# Editing a minibinder against a putative dehydratase

An arginine in a loop of the target, with other arginines nearby, brings positive charge to the edge of a patch of valines, isoleucine and phenylalanine. The protein is a putative (3R)-hydroxymyristoyl-acyl-carrier-protein dehydratase from Pseudomonadota, and the binder was a three-helix design of 70 residues.

Target sequence: MPLDRDWIAQRIPHAGAMCLLDRVLTWDAGRLRCVAVSHLSPGNPLRAGGRLSVVCGIEYAAQATAVHGALRSAGEGEAPRSGFLVSVRDVEFHVRRLDTLDGDLVVEVECLTGDGNDALYRFRLLAADGRELLTGRLAVRLDAEAGEGGVKP

Starting binder: MEKEKEAAKKAAEEVLEEVKKYEEEDEPLPLSEFLALIYKFVKKYSEELGFDIDDFMQLVLKEVAERLNQ

Predicted complex (target, then binder):
């Protein structure tokens, strides 16, 4: 049974239309690949001025890291922990908007390091045909309760 | 290009000044609302100076990210 949107919505704090991911395709202790379709929805809450900027792909990546964390915690019998975004590094944009894409959006995250309360992920957003849309690295800090994975300057 | 970079720096500074107001109230700012703040200032400067809003959004994000990493 695939880990679908209902499963995801129960495991991350993002409610309703803010739950941007549709299902998990594959995962293991170090990485997760999932799919979203919300970039095609006019009701996407990240849309501004009728468009969904590629920059908003960072939220997709952040939600994927939260899902990966929830899956890892469940596998170890631990309660899930929320994380804050600490940094964004090495961001490369290859498109301007996500709402103009055809087909599903693929979101991949790979945990590069995780020790104690900190985790560093590499992320990639891909079009259905495998073209890279957005790549970069996210650092998150665990041990904090945050709604939608808040920002801590 | 140089004009856009200078405006992106100003926009990023304004975004982070708004974020400080939430910190003073010990309220976490959801990433979605952080992105909305970025758009607010992206729209402001792109309309004043004639920038492409999608391209300018990317520049402002990079300036914001630089400041978060410090």

All structures and binding outcomes here were computed, and none has been measured. Each trial edited the best design so far, called the reference.

## Trial 1: M57A and N69T

By the model's reckoning, this variant was a far weaker binder than the reference. In the binder's third helix, M57 had rested against target V55, while N69 hydrogen-bonded to the backbone of target V88 and met R89. The replacements only grazed the target and the hydrogen bond vanished, suggesting that they lacked reach.

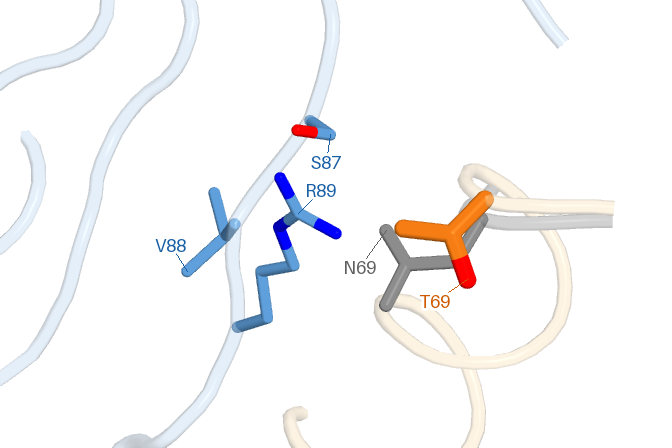
N69T beside target S87, V88 and R89, with the old side chain gray, the new one orange and target residues blue. These views use one predicted model apiece and draw its polar contacts as dashes; the description keeps to bonds found in a majority of the models.

## Trial 2: E23L, S32F, L35I and D55E

With these edits, predicted binding weakened sharply. In the binder's second helix, F32 added target H14 to its M18 contact, and I35 added target E59 to C56. Binder L23 still met target P153, and E55 kept the salt bridge to target R96. However, binder D54 lost its own bridge to R96, and V19 and L68 left P153, so the gains may have come at the cost of fit elsewhere.

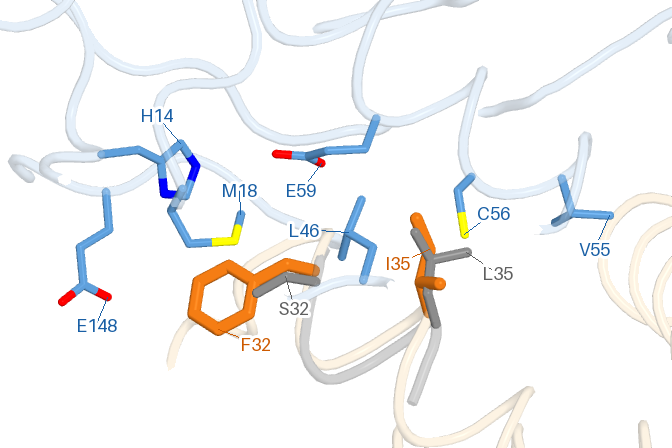
S32F and L35I near target H14, M18, C56 and E59.

## Trial 3: E23A, P30K, Y39E and D55Y

This set left predicted affinity about where it was, and the reference stayed. Binder A23 and E39 kept their contacts with target P153 and A48, and K30 reached target E148. Binder Y55 lay against target R96 without a salt bridge, and D54 lost its bridge there too. Those particular charge pairs appeared dispensable in this combination.

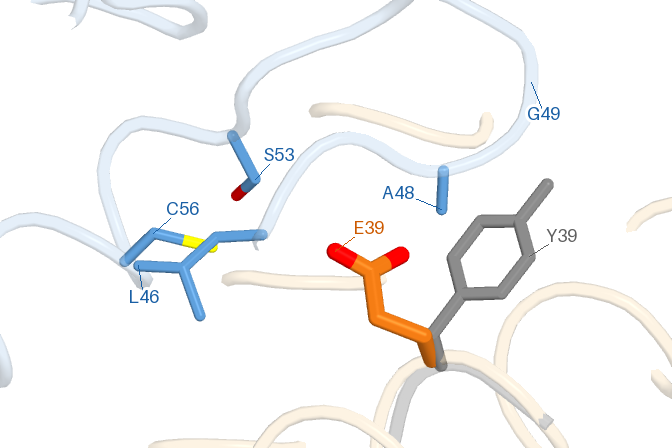
Y39E near target L46, A48 and S53.

## Trial 4: Y39N and D55E

Against the reference, this pair lost heavily in predicted binding. Binder Y39 had touched target A48 and D55 had paired with target R96, but the variant could not be placed reliably. Both positions had just tolerated other residues, and the contacts do not explain the difference.

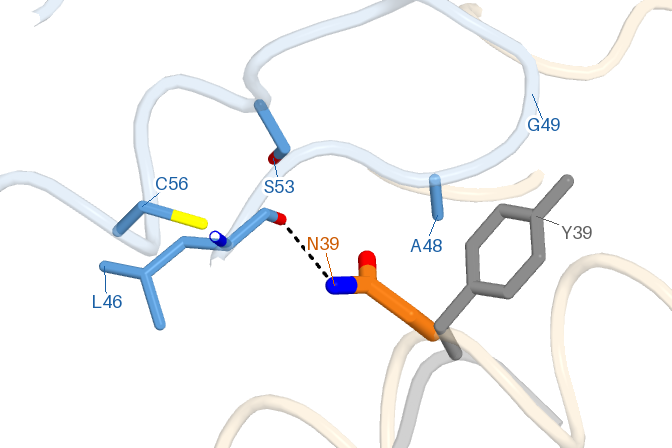
Y39N near target L46, A48 and S53.

## Trial 5: L29S, L31H, S32E and D54E

The model judged this variant a much weaker binder and found no dependable arrangement for it. Binder L29 had shared a backbone hydrogen bond with target V151, L31 had met target I58 and E59, and S32 had touched M18. Binder D54 had formed salt bridges with target R51 and R96. A polar histidine may fit poorly against I58, but no single edit could be blamed.

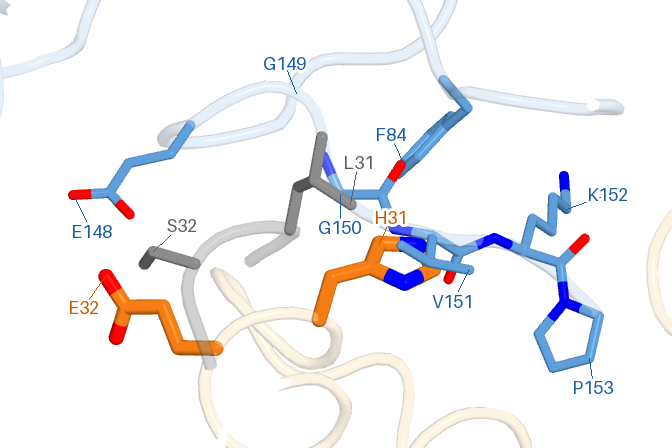
L31H and S32E laid onto the reference pose, with target F84 and E148 through P153.

## Trial 6: E23Y and L68K

With these edits, computed binding held steady, and neither was kept. Binder Y23 let go of target P153. Near the end of the third helix, K68 also left P153 but stayed against target V151 and hydrogen-bonded to the backbone of K152. The target's tail seemed to accept different kinds of contact.

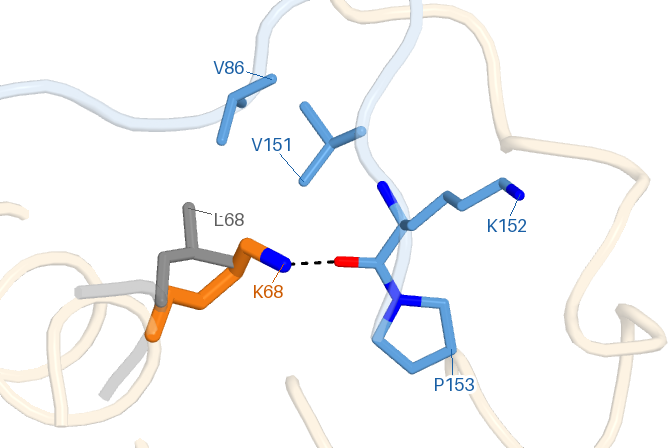
L68K beside target V151, K152 and P153.

## Trial 7: D54T and A65G

This pair greatly reduced predicted affinity, leaving no trustworthy pose. Threonine removed the charge that binder D54 had offered target R51 and R96. Glycine removed the methyl group that binder A65 had set against target V88, and it also tends to loosen helices. Either could have mattered.

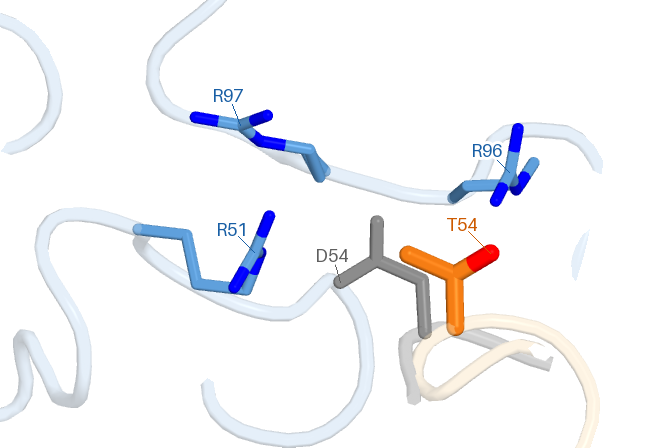
D54T laid onto the reference pose, among target R51, R96 and R97.

## Trial 8: D52S, D54E, Q58L and A65F

The predicted advantage went to the reference by a wide margin. Binder S52 lost the salt bridge to target R96, and the longer E54 paired with target R51 and R97 instead of R51 and R96. Binder L58 met target F93 and R96 but gave up glutamine's contact with V54 and hydrogen bond to the V95 backbone. Binder F65 stayed on target V88, while K62 left F93. The added bulk may have seated the helix less well.

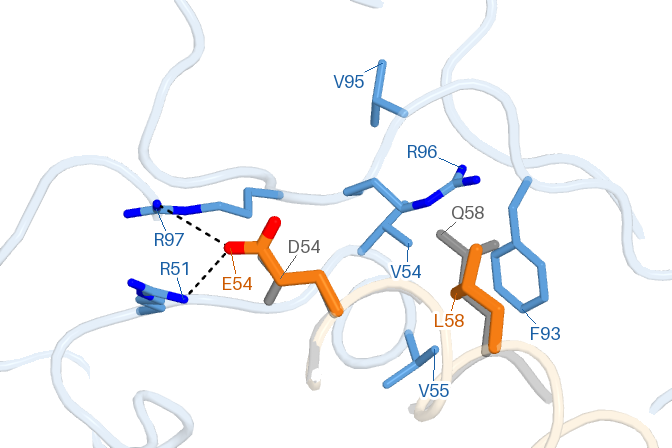
D54E and Q58L among target R51, V54, F93, V95, R96 and R97.

## Trial 9: L35I, D52N, D55Q and L61I

By the model's estimate, this variant bound far more weakly, and its placement was uncertain. The amides removed the charges that binder D52 and D55 had paired with target R96. Binder L35 had lain against target C56, and L61 against target V55, I58 and F93. Isoleucine branches closer to the backbone and may have suited these spots poorly.

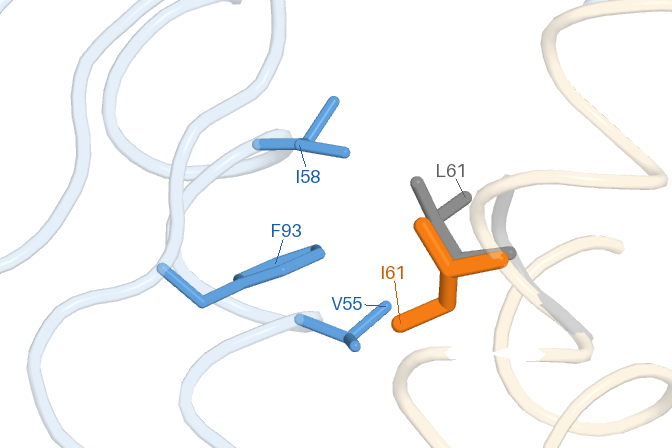
L61I laid onto the reference pose, beside target V55, I58 and F93.

## Trial 10: Q58I and A65I

With this pair, predicted binding improved, and the variant became the reference. Binder I58 gave up the hydrogen bond to target V95 but kept V54 and F93 and added R96. Binder I65 offered target V88 more nonpolar surface than alanine had. Together they plausibly filled the hydrophobic patch better. Hydrophobicity alone seems insufficient, since leucine and phenylalanine at these positions had been part of the loss in trial 8.

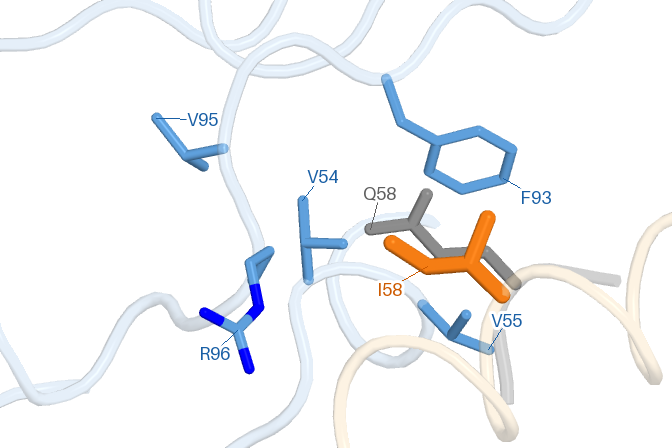
Q58I beside target V54, F93, V95 and R96.

## Trial 11: P30V and D54L

These edits cut predicted affinity steeply. Binder L54 remained among target R51, R96 and R97 but could form no salt bridges, a likely cost in such a positive setting. In the binder's first connecting loop, V30 brushed target G83 and F84 instead of E148 through G150. The whole pose shifted, and binder L29 lost its backbone bond to target V151.

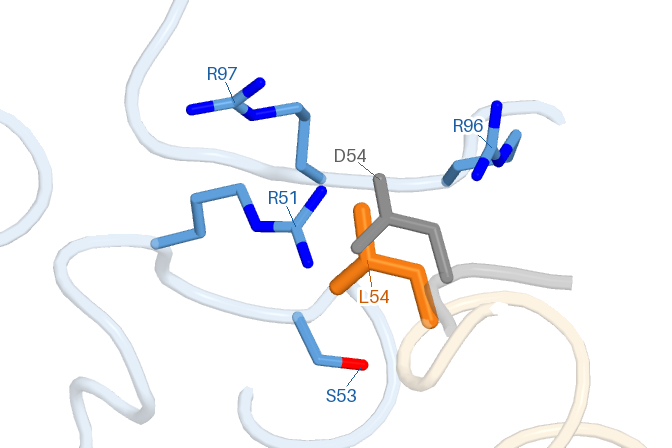
D54L among target R51, S53, R96 and R97.

## Trial 12: E23Y, L29K, S32L and D52V

In the computed comparison, the reference came out far ahead. Binder K29 lacked the backbone bond to target V151, and L32 kept target M18 but traded a hydrogen bond to E148 for contact with E59. Binder Y23 and V52 lost hold of target P153 and R96, and D54 no longer bridged to R96. These scattered losses may have added up.

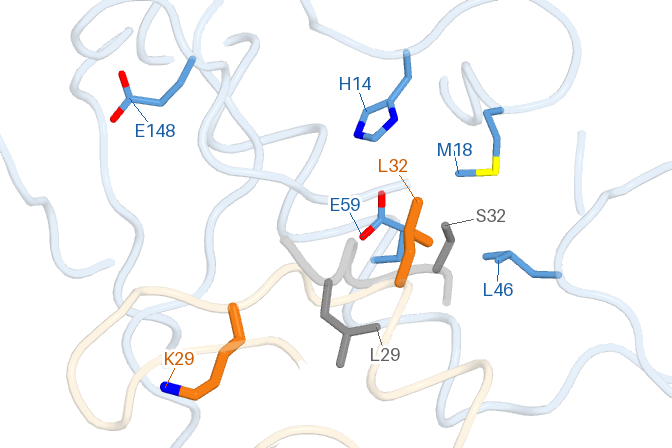
S32L and L29K, with target H14, M18, E59 and E148.

## Trial 13: M1S, S32H, Y39G and L61F

The model rated this variant a stronger binder, and all four edits joined the reference. Binder F61 met target V55, I58 and F93 as leucine had, and its larger ring may have covered them more fully. Binder H32 kept target M18 without the bond to E148, G39 left target A48, and S1 made no lasting contact. F61 is a plausible contributor but was never tested alone.

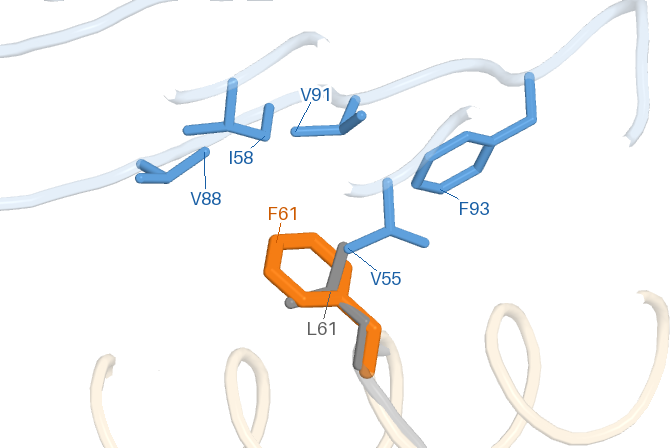
L61F beside target V55, I58 and F93.

## Trial 14: E17A and D52N

With these edits, expected binding barely moved, and the reference stood. Binder position 17, in the first helix, had no stable target contact either way. The binder's loop residue D52 by now only skimmed target R96, so removing its charge probably sacrificed little.

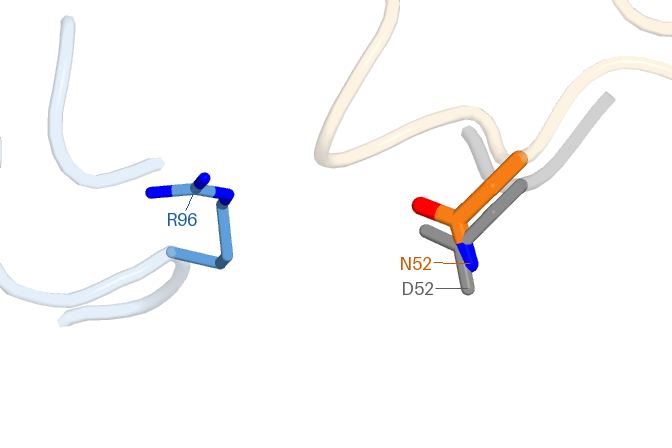
D52N near target R96.

## Trial 15: K9E and I53K

This pair left predicted affinity essentially unchanged and was not adopted. Binder position 9 stayed off the interface. At the start of the third helix, K53 lost isoleucine's contact with target R51, apparently at little cost.

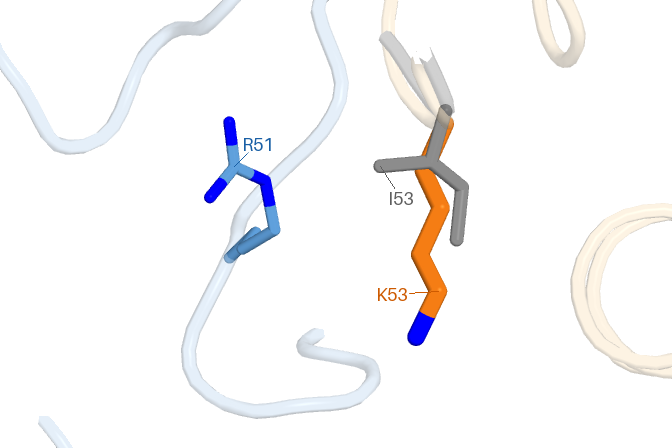
I53K near target R51.

## Trial 16: E13N and I53K

The prediction was a tie with the reference, which stayed. Binder position 13 did not engage the target, and K53 again lost target R51. The repeat supported the view that this contact was optional.

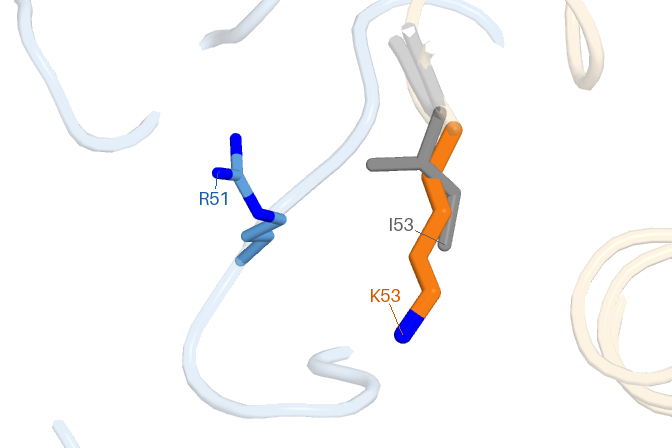
I53K and target R51.

## Trial 17: E13D, E17A, Y45W and F51L

By the model's reckoning, this variant bound about as well as the reference, and it was not kept. None of these binder positions held a lasting target contact before or after, which probably explains the indifference.

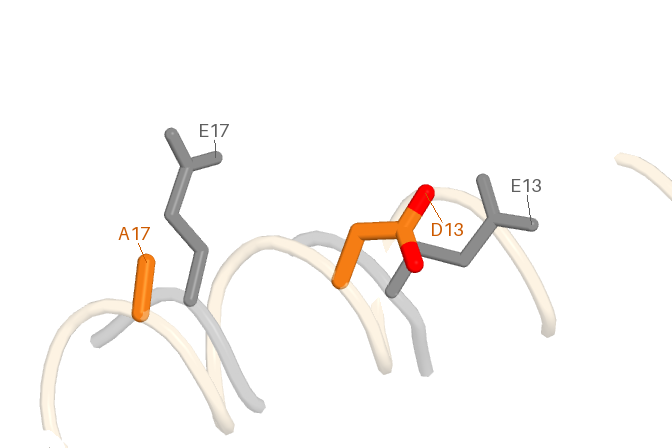
E13D and E17A, with no target residue close enough to be drawn.

## What this target wants from a binder

The best design came from trial 13, carrying M1S, S32H, Y39G, Q58I, L61F and A65I. It had a confidently modelled interface and was predicted to bind better than the start.

Final binder: SEKEKEAAKKAAEEVLEEVKKYEEEDEPLPLHEFLALIGKFVKKYSEELGFDIDDFMILVFKEVIERLNQ

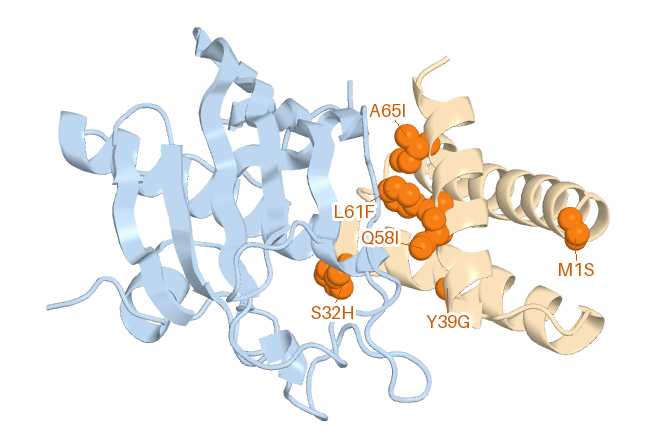
The final complex, with the target pale blue, the binder pale orange and side chains that differ from the start as orange spheres.

The predictions favor a well-fitted hydrophobic face on the binder's third helix: M57 against target V55, isoleucine at 58 against V54 and F93, phenylalanine at 61 against V55, I58 and F93, and isoleucine at 65 against V88. Polar residues flank it, with binder D54 among the target's arginines and N69 bonding to the backbone of target V88. On the second helix, they favor leucine at 31 against target I58 and L85, and serine or histidine at 32 beside target M18.

They argue against replacing binder D54, even with glutamate, against shortening M57 and N69 together, and against glycine or phenylalanine at 65. Variants that altered L29 or L35 also fared badly, while positions 52, 53 and 68 tolerated some changes. Because every trial combined edits, each of these preferences for a single position remains an inference.